Interviewer: The target is a DUF1905 domain-containing protein: MKVKNLSFKAKVWLWPGESASWHFTSVPKEESVKLREKYKGLHRGWNSIKVQAKVGKTVWETSIFFDSKSAQYMLPLKASVRKAEGIFHGDPIQVKLKIL

The starting nanobody, numbered sequentially along its chain, is: EVQLVESGGGLVQPGGSLTLSCAASGFAVSGNMMAWYRQAPGKKRELVAGIYTDGDTEYMDSVKGRFTISRDNAKNSVYLQMNSLRAEDTAVYYCAALDFGSIIRSYWGQGTLVTVSS

Predicted structure:
Amino acid sequence: MKVKNLSFKAKVWLWPGESASWHFTSVPKEESVKLREKYKGLHRGWNSIKVQAKVGKTVWETSIFFDSKSAQYMLPLKASVRKAEGIFHGDPIQVKLKIL
Amino acid sequence: EVQLVESGGGLVQPGGSLTLSCAASGFAVSGNMMAWYRQAPGKKRELVAGIYTDGDTEYMDSVKGRFTISRDNAKNSVYLQMNSLRAEDTAVYYCAALDFGSIIRSYWGQGTLVTVSS
Repeated sequence: MKVKNLSFKAKVWLWPGESASWHFTSVPKEESVKLREKYKGLHRGWNSIKVQAKVGKTVWETSIFFDSKSAQYMLPLKASVRKAEGIFHGDPIQVKLKIL
Repeated sequence: EVQLVESGGGLVQPGGSLTLSCAASGFAVSGNMMAWYRQAPGKKRELVAGIYTDGDTEYMDSVKGRFTISRDNAKNSVYLQMNSLRAEDTAVYYCAALDFGSIIRSYWGQGTLVTVSS
């Protein structure tokens, strides 16, 4: 069966925002709501969806996590990906996700 | 029910080492992002170290090369090895798991006090 693919541009943000912080980017709200409804019944950790992510030339498998305050899925941008692609806080990035 | 129970804190002299442990129940540590935070008196809670679902790790700058986060999936536990401790490392250390419903909101343990001093 066909696997859902998403492509979007979004900015990199930090949590909790000051020193050695987690880096994230957010799936746009409209797409996040659609994904949330489709996957609501899956019991995978705490509302995570497994994905293959691509930014620039780097491809990796990870999970996206739903944030109820923003109603968006968040994609963690781990240090190895950021180093490989030169990604910093505030950068707009083009992301492709393949739902696994 | 999710529980995170930290242990291993104590008093240590500068340059010393401690290993903090976090035993988790109610979820699998291997399927989640896990972290150690710390909070010193009068300061905001800060992210010290994190471990991603694929096992990659990340550290605040001031602890890089001194602290190591690790995970033992069979024991459903997360550890923080702290070496070359300094006075500025004095804080209550918290094990945390990120809540999928809110990134700002995490499940937290009770905390374990680390004091680096005489």

Designer: All structures here are computed, so every effect on binding is a prediction rather than a measurement.

Interviewer: The first step makes the binder replacements Asp56→Leu in CDR2 and Phe100→Tyr and Gly101→His in CDR3. What happens?

Designer: The predicted effect is strongly negative. In the parent sequence, the best design so far, Asp56 forms a salt bridge with target Lys78 and a hydrogen bond with Ser80. Binder Phe100 rests against target Phe65, and Gly101 bonds through its backbone to target Phe66 and Ser68. The variant has no reliable bound arrangement and is dropped.

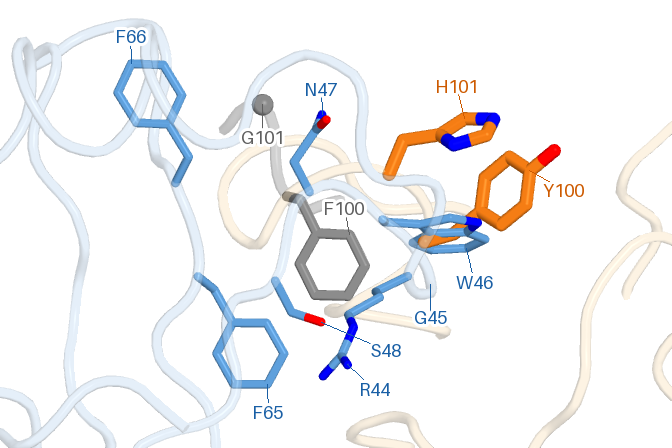
Phe100→Tyr and Gly101→His are overlaid on the parent's pose, with old side chains gray, new ones orange and target residues, including Phe65 and Phe66, blue. Here and below, any dashes link polar atoms that lie close in one sampled model; some don't hold up in repeat predictions, and the text doesn't count them.

Interviewer: What about Asp56→Trp with Phe100→His?

Designer: Again the predicted effect is strongly negative, and the binder cannot be placed with confidence. Tryptophan cannot pair with the charge of target Lys78, and histidine is a more polar partner for target Phe65, so either could be responsible.

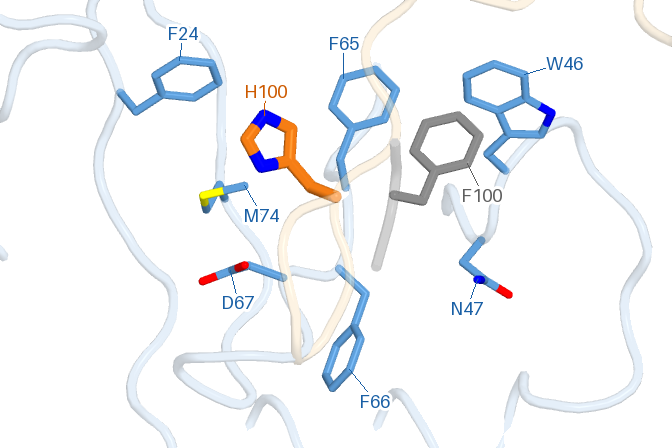
Phe100→His is overlaid on the parent's pose near target Phe24, Phe65 and Met74.

Interviewer: And Asp54→Pro in CDR2 with Phe100→Val?

Designer: That has a negative predicted effect. Binder Asp54 also pairs with target Lys78, whereas proline makes no lasting contact. The binder shifts, Asp56 loses its salt bridge too, and Val100 lies against target Trp15 and Met74 instead of Phe65.

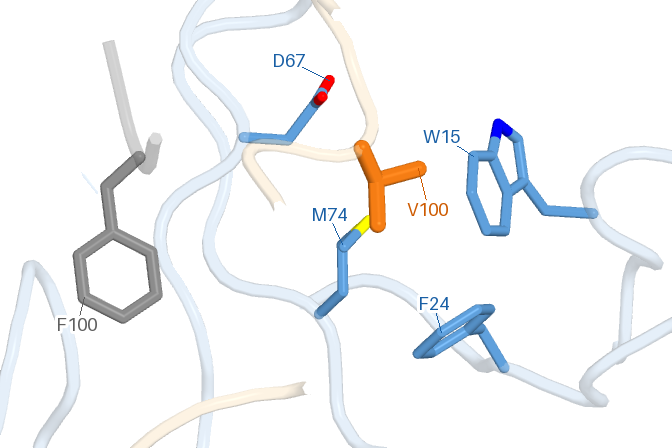
Phe100→Val appears with target Trp15, Phe24 and Met74, the old binder overlaid on the new pose.

Interviewer: How do Met34→Leu in CDR1 and Arg105→Glu in CDR3 fare?

Designer: The predicted effect is neutral, so the parent sequence stays. Either side chain at 34 only grazes target Trp22, and position 105 has no stable contact, which may be why reversing its charge is tolerated.

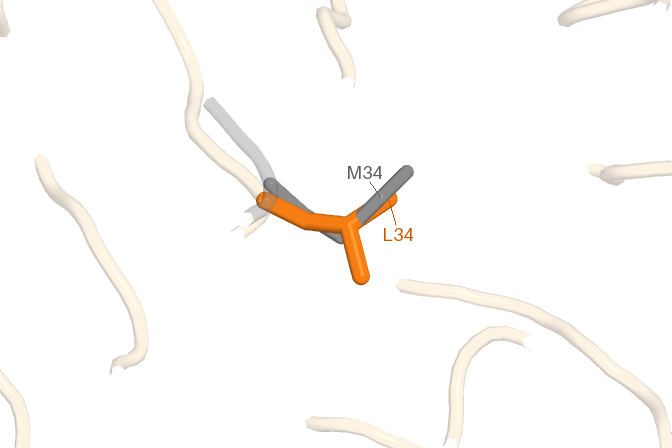
Met34→Leu is shown with no target residue near enough to draw.

Interviewer: What comes of Phe27→His in CDR1 with Gly50→Glu and Asp54→Ser in CDR2?

Designer: Their predicted effect is negative. Position 27 loses its packing against target Trp46, Ser54 gives up the salt bridge to target Lys78, and Glu50, like glycine, only brushes target Trp22. The binder shifts, and its Leu47 and Tyr52 come off Trp22. Lost charge pairing and lost aromatic packing may both contribute.

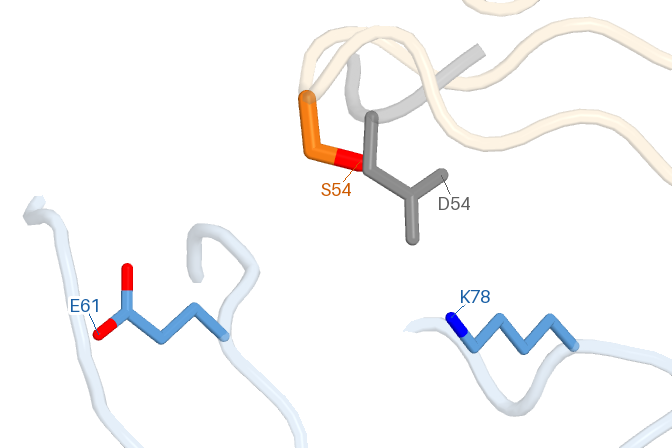
Asp54→Ser is shown beside target Glu61 and Lys78.

Interviewer: What do Ile103→Phe and Ile104→Val do in CDR3?

Designer: They are neutral in the prediction and are not kept. Position 103 loses only a marginal contact with target Asp67, while Val104 preserves the hydrophobic packing against target Trp15.

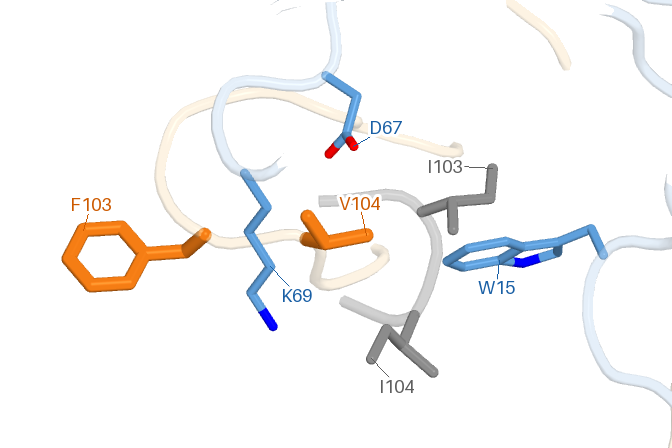
Ile103→Phe and Ile104→Val appear with target Trp15, Asp67 and Lys69, the old binder overlaid on the new pose.

Interviewer: Suppose Glu58→Trp in CDR2 joins Phe100→Tyr and Ile104→Asp?

Designer: A strongly negative effect is predicted, with no dependable placement. The step removes Glu58's salt bridge to target Arg82, adds a hydroxyl to the ring meeting target Phe65, and puts a charge where isoleucine meets target Trp15. Burying polar groups may be costly, but these changes cannot be separated.

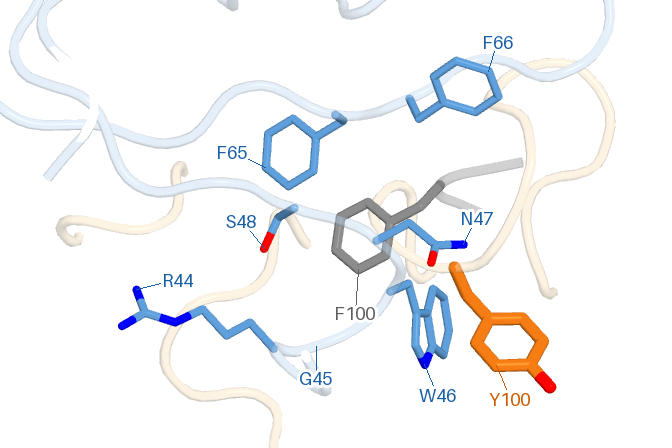
Phe100→Tyr is overlaid on the parent's pose near target Trp46, Asn47 and Phe65.

Interviewer: And Asn32→Arg in CDR1 with Ile104→Val?

Designer: The predicted effect is neutral, leaving the parent sequence in place. Arginine lies against target Trp46, which asparagine hardly reaches, but this time Val104 has no steady hold on target Trp15. The gain and loss may offset each other.

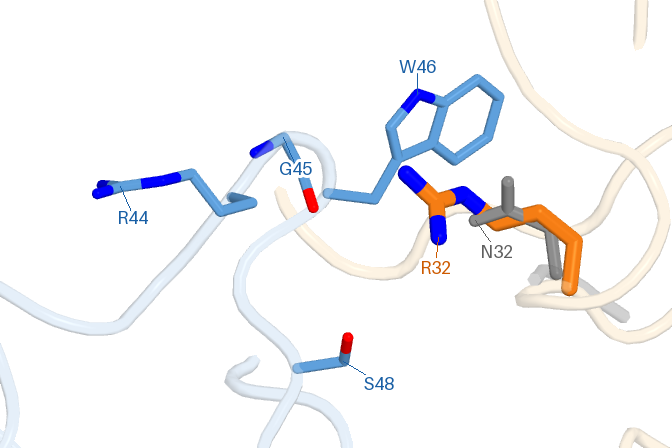
Asn32→Arg is shown with target Arg44, Trp46 and Ser48.

Interviewer: How about Asn32→Gln with Ile51→Val in CDR2?

Designer: This too is predicted to be neutral and is not carried forward. Gln32 reaches target Trp46, and position 51 stays at the fringe of target Trp22. Binder Tyr37 gains a hydrogen bond to Trp22, yet the added contacts bring no clear benefit.

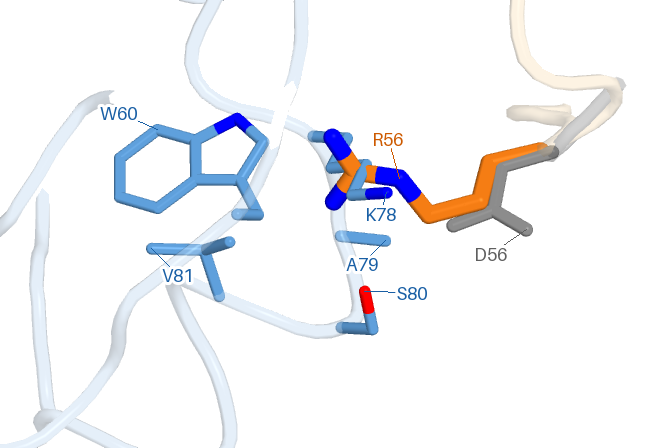
Asp56→Arg is overlaid on the parent's pose near target Lys78, Ala79 and Ser80.

Interviewer: Between those two steps comes Asp56→Arg with Ile104→Tyr, on the same parent sequence. What does it do?

Designer: Its predicted effect is strongly negative, and no convincing complex emerges. Arginine puts a positive charge where aspartate pairs with target Lys78, so repulsion is plausible, though tyrosine might also crowd target Trp15. By comparison, Asn32→Gln and Ile51→Val alter only peripheral positions.

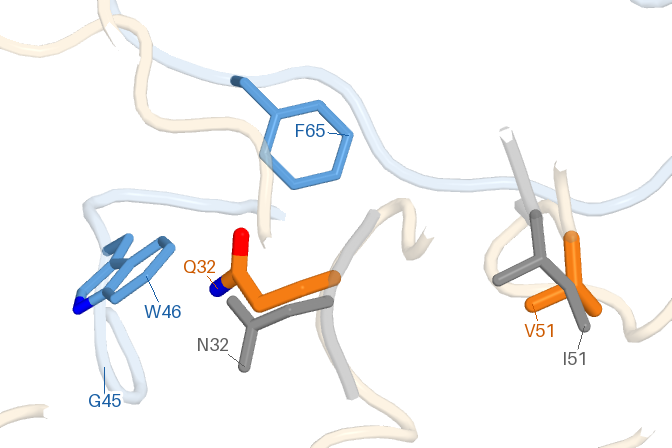
Asn32→Gln and Ile51→Val are shown with target Gly45, Trp46 and Phe65.

Interviewer: What follows from Tyr59→Glu in CDR2 and Asp99→Ile in CDR3?

Designer: The predicted effect is neutral, and neither is kept. Neither position engages the target firmly before or after. A backbone hydrogen bond to target Ser68 passes from binder Gly101 to Ser102.

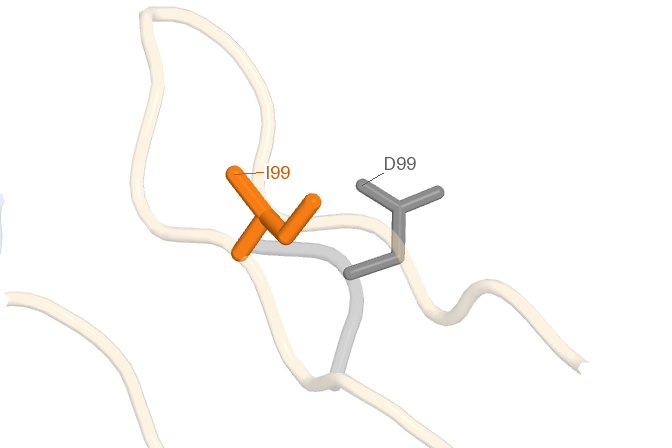
Asp99→Ile appears with the old binder overlaid on the new pose and no target residue near enough to draw.

Interviewer: And Met34→Leu together with Asp99→Arg?

Designer: The predicted effect is positive, and this becomes the parent sequence. Leu34 still only skims target Trp22, and Arg99 lacks even aspartate's faint contact with target Trp46, so their own contacts do not explain it. The binder shifts: its Ala35 meets target Trp22, and framework Tyr37 packs against target Ala20 and bonds to its backbone, while some packing by binder Met33, Leu47 and Asp54 is lost. The benefit may be indirect, and neither replacement can take sole credit.

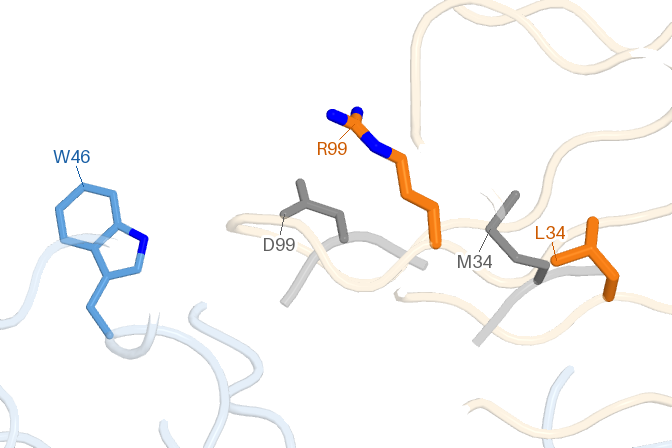
Met34→Leu and Asp99→Arg are shown with target Trp46.

Interviewer: From that parent sequence, what do Asp56→Arg and Phe100→His give?

Designer: A strongly negative predicted effect, with no trustworthy pose. In the parent, Asp56 still pairs with target Lys78, and Phe100 now touches both target Phe24 and Phe65. The step probably disrupts a charge pair and an aromatic cluster together.

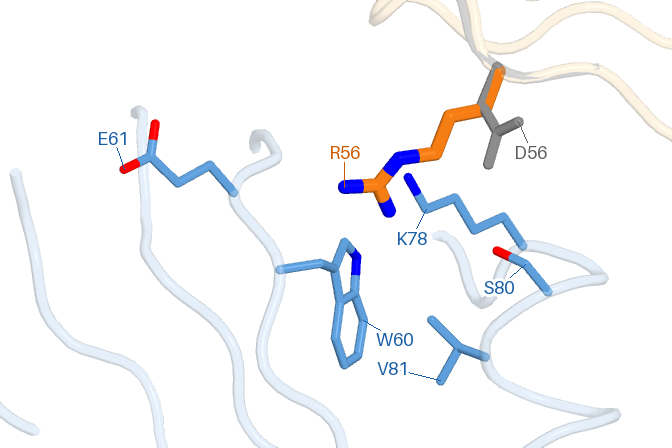
Asp56→Arg is overlaid on the parent's pose near target Glu61, Lys78 and Ser80.

Interviewer: What about Tyr52→Trp in CDR2, with Gly101→Ser and Ile103→Val?

Designer: The effect is predicted to be strongly negative. Trp52 keeps tyrosine's contacts with target Trp22 and Lys78 and adds Pro76 and Leu77. Binder Ser101 makes a backbone hydrogen bond to target Asn47, and Val103 meets target Lys69. These gains do not explain the result, though the loop may need glycine's backbone freedom.

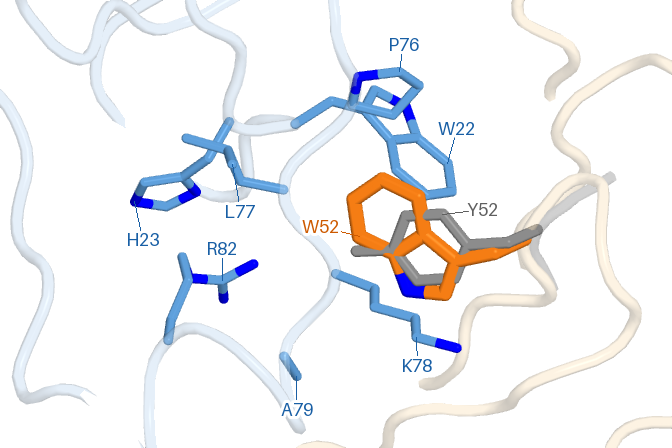
Tyr52→Trp is shown among target Trp22, Pro76, Leu77 and Lys78.

Interviewer: How do Asp56→Glu and Glu58→Gln turn out?

Designer: Their predicted effect is positive, and both enter the parent sequence. Glu56 keeps the salt bridge to target Lys78 and adds hydrogen bonds to Ser80, including its backbone, perhaps through longer reach. Gln58 stays against target Ala79 without the salt bridge to Arg82, which suggests that pair is dispensable.

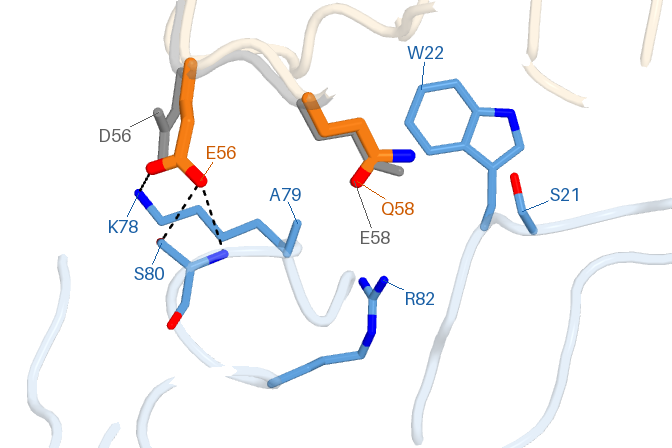
Asp56→Glu and Glu58→Gln are shown with target Lys78, Ala79, Ser80 and Arg82.

Interviewer: And Ala28→Thr in CDR1, Glu56→Asp, and Ser102→Asp in CDR3?

Designer: A positive effect is predicted, and all three are carried forward. Asp102 retains serine's backbone bonds to target Ser68 and adds a hydrogen bond to Asn47, whose amide suits a carboxylate. Asp56 still holds target Lys78 and Ser80, minus the backbone bond, and position 28 makes no lasting contact. The Asn47 bond is a plausible contributor, though it is not isolated.

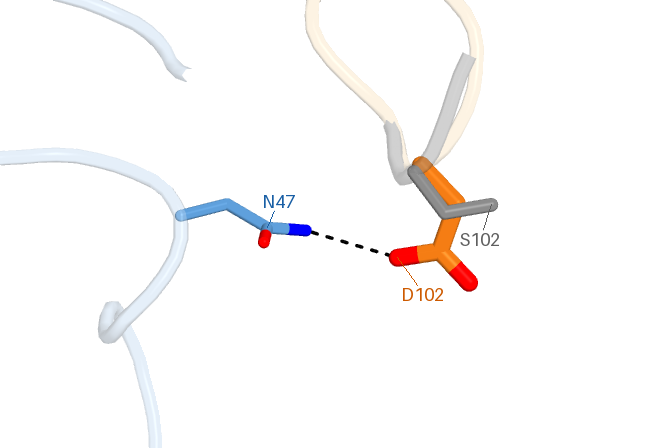
Ser102→Asp is shown beside target Asn47.

Interviewer: What happens with Thr53→Asp and Asp56→Phe in CDR2?

Designer: The predicted effect is strongly negative, with no well-defined complex. Phenylalanine can replace neither the salt bridge to target Lys78 nor the side-chain bond to Ser80. An acid at 53, where threonine just grazes target Phe65, does not compensate and may itself be unwelcome.

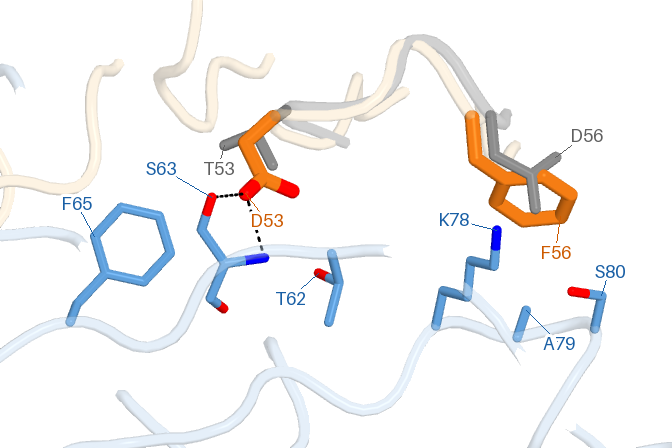
Asp56→Phe and Thr53→Asp are overlaid on the parent's pose near target Phe65, Lys78 and Ser80.

Interviewer: What about Phe100→Tyr, Gly101→Thr and Ser106→Ile, all in CDR3?

Designer: Together they have a strongly negative predicted effect. Tyr100 keeps target Phe65 but loses Phe24. Thr101 gains a backbone bond to target Asn47, and Ile106 trades a hydrogen bond to target Trp15 for packing. Binder Tyr52 and Gln58 also lose contacts with target Ala79, suggesting that the disturbance spreads to CDR2.

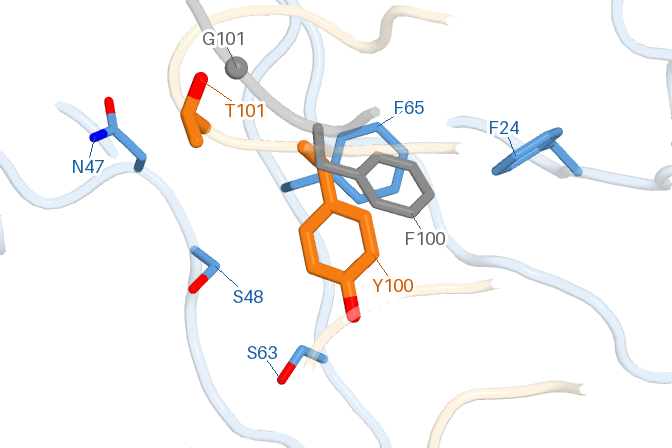
Phe100→Tyr and Gly101→Thr are shown with target Phe24, Asn47 and Phe65.

Interviewer: And Leu34→Tyr with Asp102→Tyr?

Designer: Here the predicted effect is negative. Tyr34 remains marginal to target Trp22. Tyr102 leans on target Ser68 and keeps one hydrogen bond there, but loses the backbone-to-backbone bond and the bond to Asn47. Packing may be a poor substitute for those polar links.

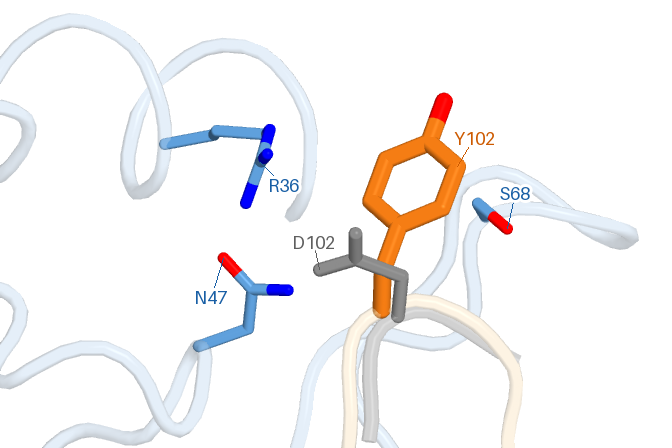
Asp102→Tyr is shown with target Arg36, Asn47 and Ser68.

Interviewer: Which design is best overall?

Designer: The one from the sixteenth step, carrying Ala28→Thr, Met34→Leu, Glu58→Gln, Asp99→Arg and Ser102→Asp. Against the start, the predicted effect is strongly positive, and the interface is modelled with confidence.

Its sequence is: EVQLVESGGGLVQPGGSLTLSCAASGFTVSGNMLAWYRQAPGKKRELVAGIYTDGDTQYMDSVKGRFTISRDNAKNSVYLQMNSLRAEDTAVYYCAALRFGDIIRSYWGQGTLVTVSS

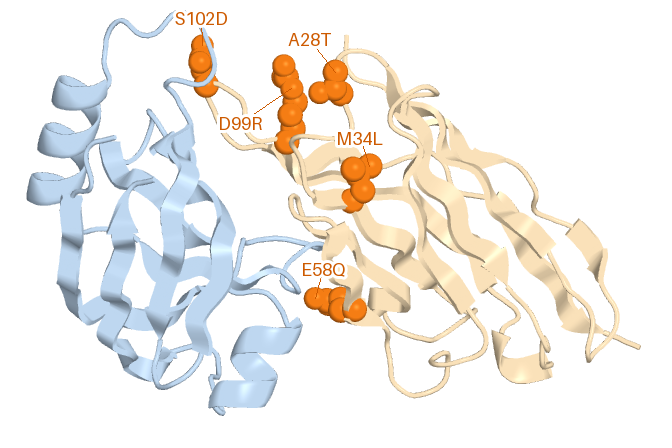
The whole final complex shows the target in pale blue, the binder in pale orange and side chains that differ from the start as orange spheres.

Interviewer: What does this target want from a binder?

Designer: The predictions favor acids at binder positions 54 and 56 facing target Lys78, with either aspartate or glutamate at 56. They favor hydrophobic cover for the target's aromatic surface: Phe100 against target Phe24 and Phe65, Met33, Ala35 and Tyr52 against target Trp22, and Leu98 and Ile104 against target Trp15. Small polar residues suit 102, with aspartate reaching target Asn47, and 106, where serine bonds to target Trp15. Position 58 needs no charge.

They disfavor removing either acid, replacing Phe100 or giving Gly101 a side chain, although each such change comes with other replacements. Extra contacts alone are no guide: the predictions favor designs that keep the Lys78 charge pairing and the aromatic packing together.